# Designing a minibinder for a DUF2785 domain-containing protein

The target is a DUF2785 domain-containing protein.

Target sequence: MDITALQQQLELIQQNDYTQLQHIDINELTLNMLQYIGTTDSYVRYQLIYKCFAHFIHHEFLMDDQLKLLLQTCLSDEYLYCDICSPLTDGVFTRSYTVSLIALILQFANSHYFFTEEDIEEIKNKLITYTNLEMDFRGYIENKGWAHCLAHVSDAFSEIVHNSYTTFEWYEELIHCLLNKIFIPSDLFHNNEDERIVTPLLSMLYHDFPQDELISIIYKKIKRLPQIRKRLSLNEYCILCANIKIFLRTLFFRTKDDHNLAFTARKTEKMLKELPNYY

Starting binder sequence: MKLTKKEEKKEKKRKKKLKKMIESGGNYNFIVQVLLDNGDDDDDDEEEIQELIDEAIDELAELMKKAR

Folding the sequences together gives this model.
Amino acid sequence: MDITALQQQLELIQQNDYTQLQHIDINELTLNMLQYIGTTDSYVRYQLIYKCFAHFIHHEFLMDDQLKLLLQTCLSDEYLYCDICSPLTDGVFTRSYTVSLIALILQFANSHYFFTEEDIEEIKNKLITYTNLEMDFRGYIENKGWAHCLAHVSDAFSEIVHNSYTTFEWYEELIHCLLNKIFIPSDLFHNNEDERIVTPLLSMLYHDFPQDELISIIYKKIKRLPQIRKRLSLNEYCILCANIKIFLRTLFFRTKDDHNLAFTARKTEKMLKELPNYY
Amino acid sequence: MKLTKKEEKKEKKRKKKLKKMIESGGNYNFIVQVLLDNGDDDDDDEEEIQELIDEAIDELAELMKKAR
Repeated sequence: MDITALQQQLELIQQNDYTQLQHIDINELTLNMLQYIGTTDSYVRYQLIYKCFAHFIHHEFLMDDQLKLLLQTCLSDEYLYCDICSPLTDGVFTRSYTVSLIALILQFANSHYFFTEEDIEEIKNKLITYTNLEMDFRGYIENKGWAHCLAHVSDAFSEIVHNSYTTFEWYEELIHCLLNKIFIPSDLFHNNEDERIVTPLLSMLYHDFPQDELISIIYKKIKRLPQIRKRLSLNEYCILCANIKIFLRTLFFRTKDDHNLAFTARKTEKMLKELPNYY
Repeated sequence: MKLTKKEEKKEKKRKKKLKKMIESGGNYNFIVQVLLDNGDDDDDDEEEIQELIDEAIDELAELMKKAR
């Protein structure tokens, strides 16, 4: 099926509020939506394909076995890792929106217990590996819409945080993964990635992850800055420090008015005061 | 998890691509990641830093195998 035919079919389904689907082969439609999950047409990609997946998953149009197969397809080289070694190509849309689909499946699975612990661990590990390898940090791309990989990773990580199999050890893996991806010298994040990354971290704290452990992880990375400075140009170091400061300001602002998170707010403010403010 | 012969060849190709990407000019993000995670030693010896980077390249290659 070509993309124009898929667009027309999805528009009709959406116009009918996802009713009267008895004559539609849902499995074939799902395969066609996957074929175009990374289309550069942002209206088709998000407003039609993503929203149709969200509706089908949340309203149980797909059986457990279909969701498992869909997830395994998402975790494959053709989707999650599509063109991962060529990061500034249109493959970024396939990777990013595959992550968003994984997040939808995880959200449903968090209340409809059809994955095993081993399944959730595999998903976690593949998302972490994807995140460590992703080098395309573009947000909005003119005429193609949002790529926004790190934001979509943060959504998926939030669903892992809410999963009943997830432990504090897995939280630590996610924290390291997110911080290492936002604390970079190559690009200044300016598409609210800081806000998106702080959200799963706050979710961990509200699930009783120790505040002193989160602060310790952040502080240990920041104290490496003098050693890192020696390996970077001044411009690269300034970009890295800006990304760190933006993250810390967001974490501080999101915690400063919550009495239960006062330790995090105080320690975050202290770290901000200790970072370079003169170059 | 056991890999088939086809899957092993595919993983070897990915590792080679990853190593080239790291070596060809995107490696300062990767260097920063290594240093953010390895804080036990205050010594800035260039040889020790290079060892950490080499070890991390091998770890990333193994992570790609595990992510399957």

All structures and mutation effects here are inferred from computed predictions, not measured.

## The binder's helices and tail

Problem: The starting binder has no reliable pose, so its contacts are unknown. Do Asn29Tyr, Val32Lys, Ile49Thr and Arg68Asp improve its predicted binding?

Solution: No, predicted binding is worse. The variant also lacks a reliable pose, so contacts cannot explain why. The starting design remains the parent.

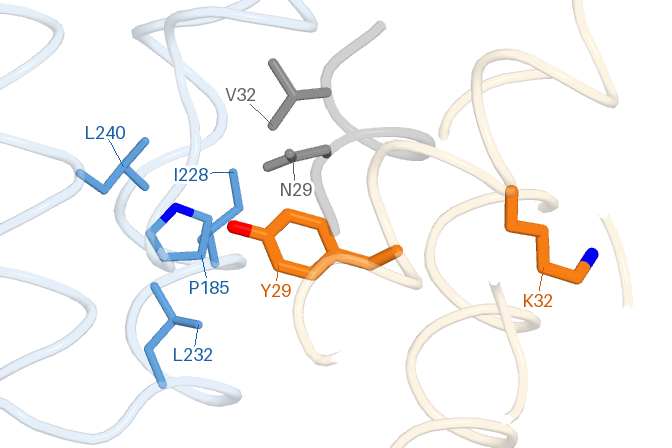
Asn29Tyr and Val32Lys near target Pro185, Ile228, Leu232 and Leu240, with old side chains gray, new ones orange and target residues blue. In every panel, a dashed line is a polar contact in that particular model; the text follows the consensus of the predictions, so the two can differ.

Problem: Arg14Trp changes the binder's first helix and Ala67Pro its tail, neither with known contacts. In which direction do they push predicted binding?

Solution: Upward, and this variant becomes the parent. A credible pose appears, with Trp14 against target Ile84 and Cys85, while Pro67 makes no consistent contact. The indole plausibly anchors on this nonpolar patch, though neither mutation is tested alone.

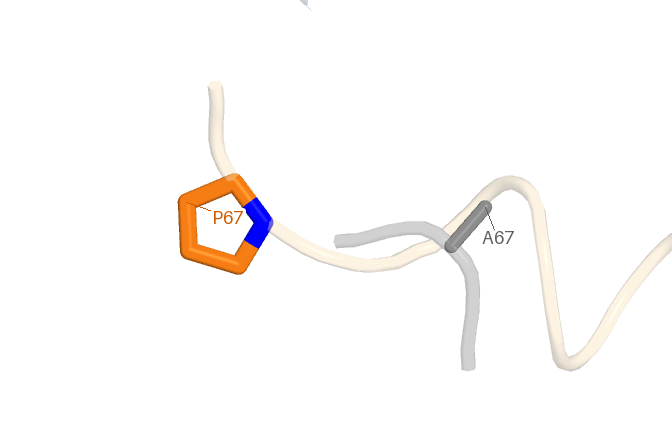
Ala67Pro, with no target residue near enough to draw.

Problem: Binder Trp14 lies against target Ile84 and Cys85. Asn29, in the second helix, touches target Met135, Ile184 and Pro185 and hydrogen-bonds to Ser186. With Trp14Lys and Asn29Ala, is modelled binding stronger or weaker?

Solution: Much weaker, with no dependable pose. Lysine lacks the broad aromatic face and alanine has little reach, so either loss could be responsible.

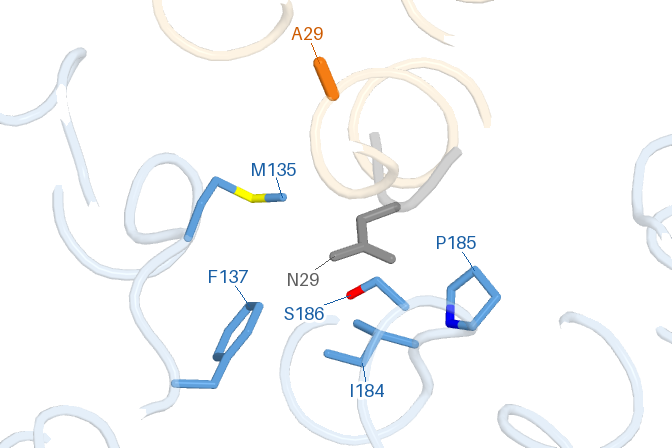
Asn29Ala overlaid on the parent's pose, near target Met135, Ile184, Pro185 and Ser186.

## Around target Ile228

Problem: Binder Tyr28 touches target Leu232, Val32 meets Pro185, Ile228 and Leu232, and Ile49 rests on Arg231. Asn27 has no stable contact. Are Asn27Arg, Tyr28Lys, Val32Thr and Ile49Leu likely to strengthen binding?

Solution: Yes, the prediction improves, and all four carry forward. Lys28 keeps target Leu232 and adds a salt bridge to Glu236. Thr32 meets target Pro185, Ile228 and Leu240, Leu49 stays on Arg231, and Arg27 remains unengaged. The new charge pair may help, but its share is unknown.

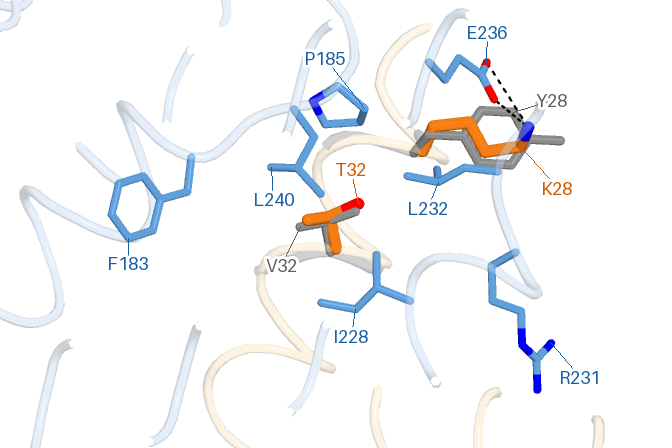
Val32Thr and Tyr28Lys among target Pro185, Ile228, Leu232, Glu236 and Leu240.

Problem: Binder Leu36 nestles against target Asn180, Lys221 and Ile228. How does the Leu36Glu variant compare with the parent in predicted affinity?

Solution: It falls far short and loses its reliable pose. Despite the nearby target lysine, this site probably needs nonpolar packing, and burying a carboxylate is costly.

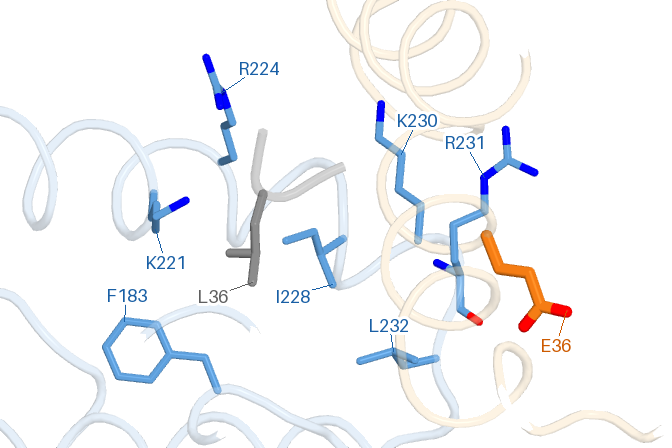
Leu36Glu overlaid on the parent's pose, near target Phe183, Lys221, Arg224 and Ile228.

Problem: Would Leu36Asp, putting a shorter acid in place of that same leucine, make modelled binding better or worse?

Solution: Far worse, again without a trustworthy pose. Aspartate roughly shares leucine's branched outline, which suggests that shape cannot substitute for hydrophobic character here.

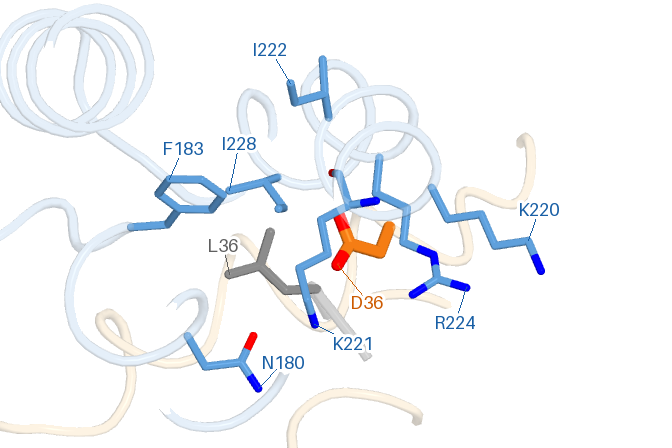
Leu36Asp overlaid on the parent's pose, near target Asn180, Phe183, Lys221 and Ile228.

## The binder's leucines, loop and tail

Problem: Binder Leu18, in the first helix, contacts target Leu133, while the terminal Arg68 has no consistent partner. Do Leu18His and Arg68Glu improve predicted binding?

Solution: No, it drops. His18 makes no lasting contact, and Glu68 only grazes target Asp77. Binder Trp14 loses target Ile84 and Cys85, and binder Met21 loses Cys85. The more polar histidine may unseat the first helix, although the tail's charge reversal could also contribute.

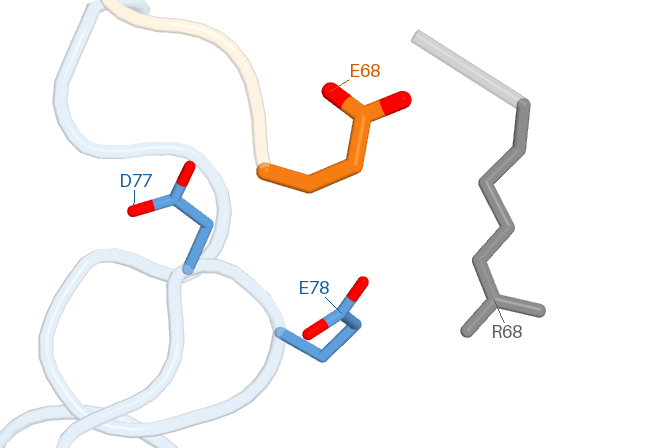
Arg68Glu near target Asp77 and Glu78.

Problem: Binder Leu36 sits against target Asn180, Lys221 and Ile228, and loop residue Asp44 just brushes target Arg231. Which way do Leu36Val and Asp44Ala move predicted binding?

Solution: Sharply downward, with no convincing pose. Valine is nonpolar but shorter and less suited to helices, so it may fill leucine's place poorly. Asp44Ala cannot be ruled out.

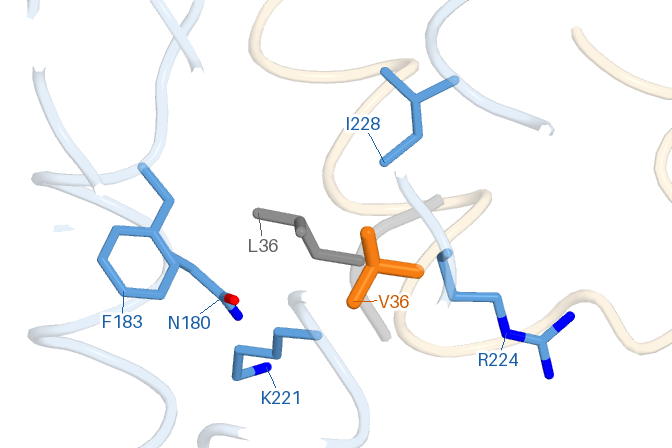
Leu36Val among target Asn180, Phe183, Lys221 and Ile228.

Problem: Binder Leu18 touches target Leu133, while Lys28 lies on target Leu232 and pairs with Glu236. With Leu18Ala and Lys28Leu, is expected binding stronger or weaker?

Solution: Much weaker, and the pose becomes uncertain. Alanine probably cannot reach target Leu133, and leucine cannot form a salt bridge. An earlier parent held a pose with Tyr28, so the lost bridge alone may not explain this.

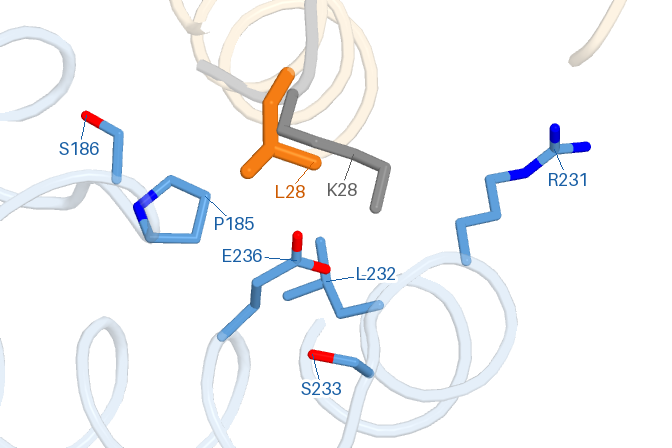
Lys28Leu near target Arg231, Leu232 and Glu236.

## Target Ile184 and Cys85

Problem: Binder Asn29 touches target Ile184 and hydrogen-bonds to Ser186, including its backbone. Is Asn29Gln likely to strengthen binding?

Solution: Yes, the predicted gain is large, and this variant becomes the parent. Gln29 gives up the Ser186 bonds and packs against target Met135, Phe137 and Ile184. Binder Gln33 gains hydrogen bonds to target Lys181 and the Asn132 backbone, and binder Lys28 now touches target Arg231. The extra methylene apparently reaches a nonpolar patch and lets the helix sit better.

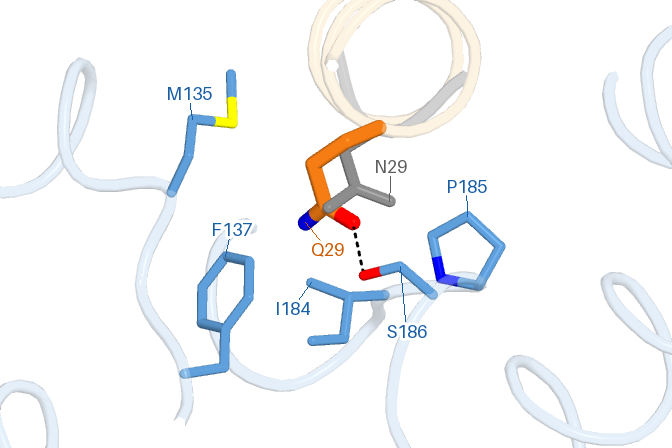
Asn29Gln beside target Met135, Phe137, Ile184 and Ser186.

Problem: Binder Gln29 covers target Met135, Phe137 and Ile184, while loop residue Asp40 skims target Arg224. How does a variant with Gln29Glu and Asp40Tyr compare with the parent in predicted affinity?

Solution: It falls short. Glu29 loses target Phe137, hydrogen-bonds to Ser186 and sits near the like-charged Asp187. Tyr40 packs and hydrogen-bonds with target Arg231. Other contacts shift both ways, with binder Met21 leaving target Pro87 and Met135, and binder Trp14 gaining Asp77. Repulsion at position 29 is a plausible cause, though not isolated.

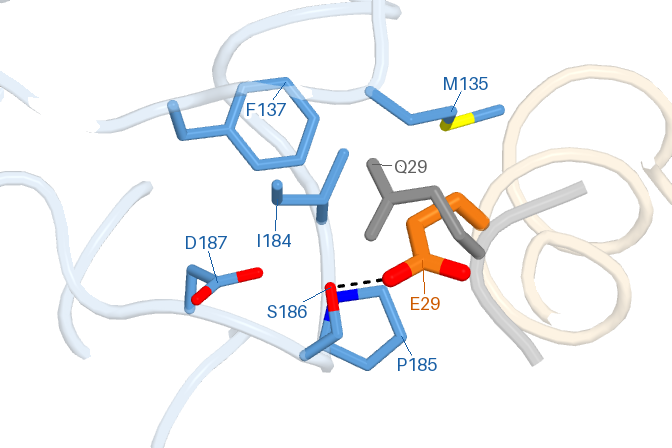
Gln29Glu near target Met135, Phe137, Ser186 and Asp187.

Problem: Binder Lys17 rests on target Cys85, and binder Ile31 on target Arg231. Would Lys17Arg and Ile31Val make modelled binding better or worse?

Solution: Neither, and the parent stays. Both new residues keep the same partners, as might be expected when each mutation preserves the side chain's general chemistry.

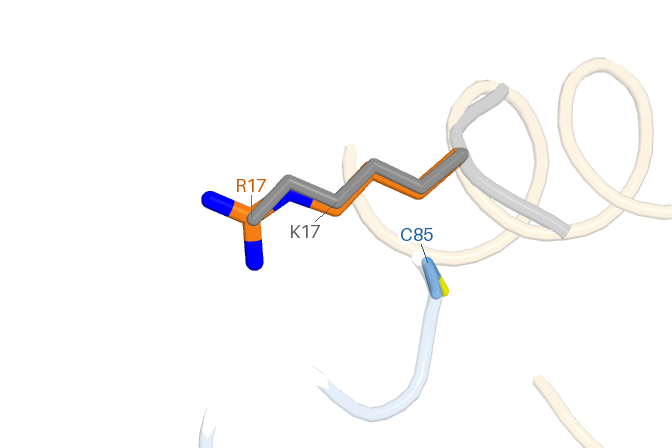
Lys17Arg beside target Cys85.

## Around target Arg231

Problem: In the binder's acidic loop, Asp42 grazes target Gln227, and Asp43's backbone hydrogen-bonds to target Arg231. Do Asp42Tyr and Asp43Trp improve predicted binding?

Solution: No, it declines. Tyr42 finds no stable partner, and Trp43 only brushes target Gln227 and Arg231. Binder Asp44 loses its salt bridge to target Lys230, and binder Lys28 leaves Arg231. The rings seem to find no pocket, while the loop sheds charge that suits this basic surface.

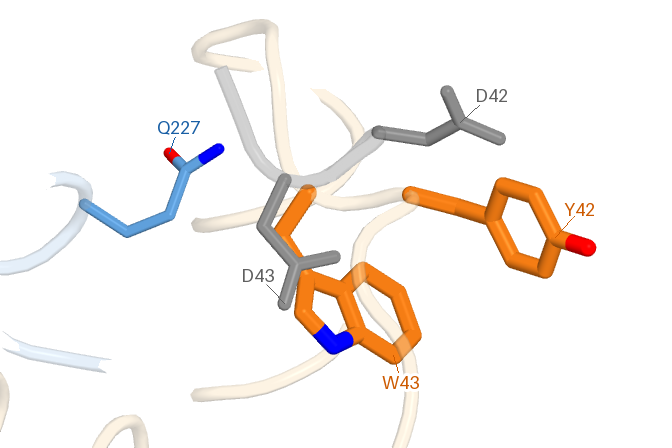
Asp42Tyr and Asp43Trp near target Gln227.

Problem: Binder Lys28 touches target Arg231 and Leu232 and pairs with Glu236, while Gln29 meets target Met135, Phe137 and Ile184. In which direction do Lys28Asn and Gln29Asn push predicted binding?

Solution: Steeply downward. Asn28 loses target Arg231 and trades the Glu236 salt bridge for a hydrogen bond. Asn29 returns to target Ser186, leaving Met135 and Phe137. Binder Phe30 also loses target Met135, and Gln33 its bond to target Asn132. Undoing the helpful Asn29Gln probably explains much of the drop.

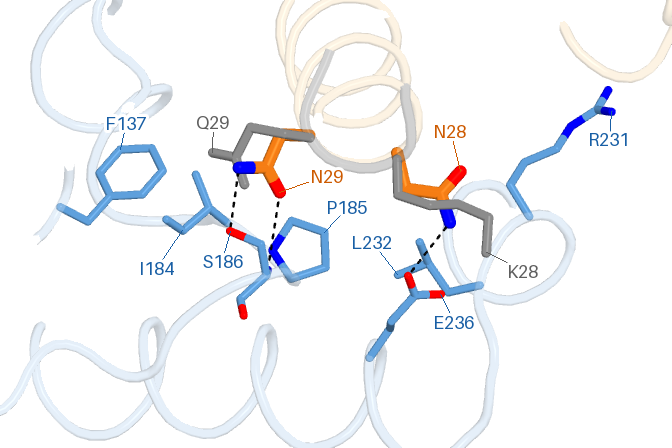
Lys28Asn and Gln29Asn among target Phe137, Ile184, Ser186, Leu232 and Glu236.

Problem: Binder Asp44 forms a salt bridge with target Lys230 and a backbone hydrogen bond to Arg231. Leu63, in the third helix, touches target Thr129. With Asp44Leu and Leu63Asp, is predicted binding stronger or weaker?

Solution: Stronger, and both mutations are kept. Leu44 retains only the backbone bond, while binder Asp43 swaps its Arg231 bond for the Lys230 bridge. Asp63 keeps target Thr129 and adds a hydrogen bond to it. The backbones of binder Leu36 and Asn38 gain bonds to target Lys221 and Arg224, respectively. The new polar contact, the resettled loop or both may be responsible.

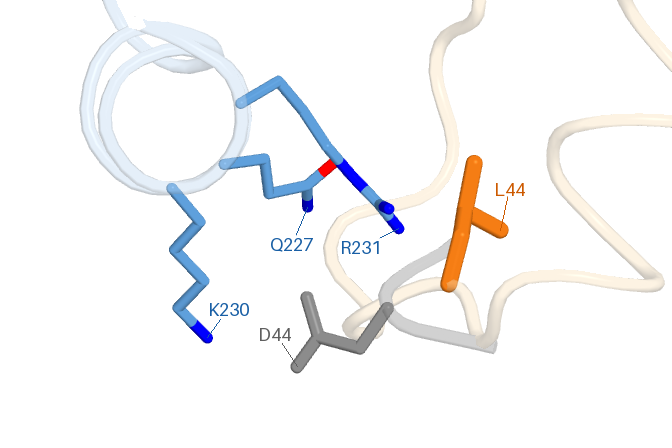
Asp44Leu near target Gln227, Lys230 and Arg231.

## What this target wants

That last variant is the best overall, with a confidently modelled interface and far better predicted binding than the start.

Final binder sequence: MKLTKKEEKKEKKWKKKLKKMIESGGRKQFITQVLLDNGDDDDLDEEELQELIDEAIDELAEDMKKPR

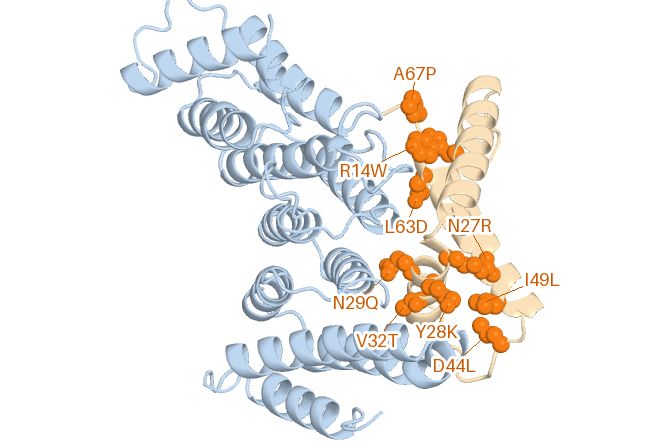
The final complex, with the target pale blue, the binder pale orange and side chains that differ from the start as orange spheres.

The predictions favor an interface centered on the binder's second helix. Single mutations give the clearest evidence: position 36 prefers leucine to either acid, against target Phe183, Lys221 and Ile228, and position 29 prefers glutamine to asparagine, reaching target Met135, Phe137 and Ile184.

Combined mutations suggest further preferences. The first helix suits large nonpolar side chains, with Trp14 on target Ile84 and Cys85 and Leu18 on target Leu133. Lys28 complements target Glu236, Asp63 hydrogen-bonds to target Thr129, and an acid in the loop pairs with target Lys230. Binder positions 17 and 31 appear to tolerate conservative changes.

The predictions argue most firmly against acids at binder position 36. More tentatively, they disfavor shortening residues 18, 28, 29 or 36, placing an acid at 29 near target Asp187, and putting bulky aromatics at 42 and 43.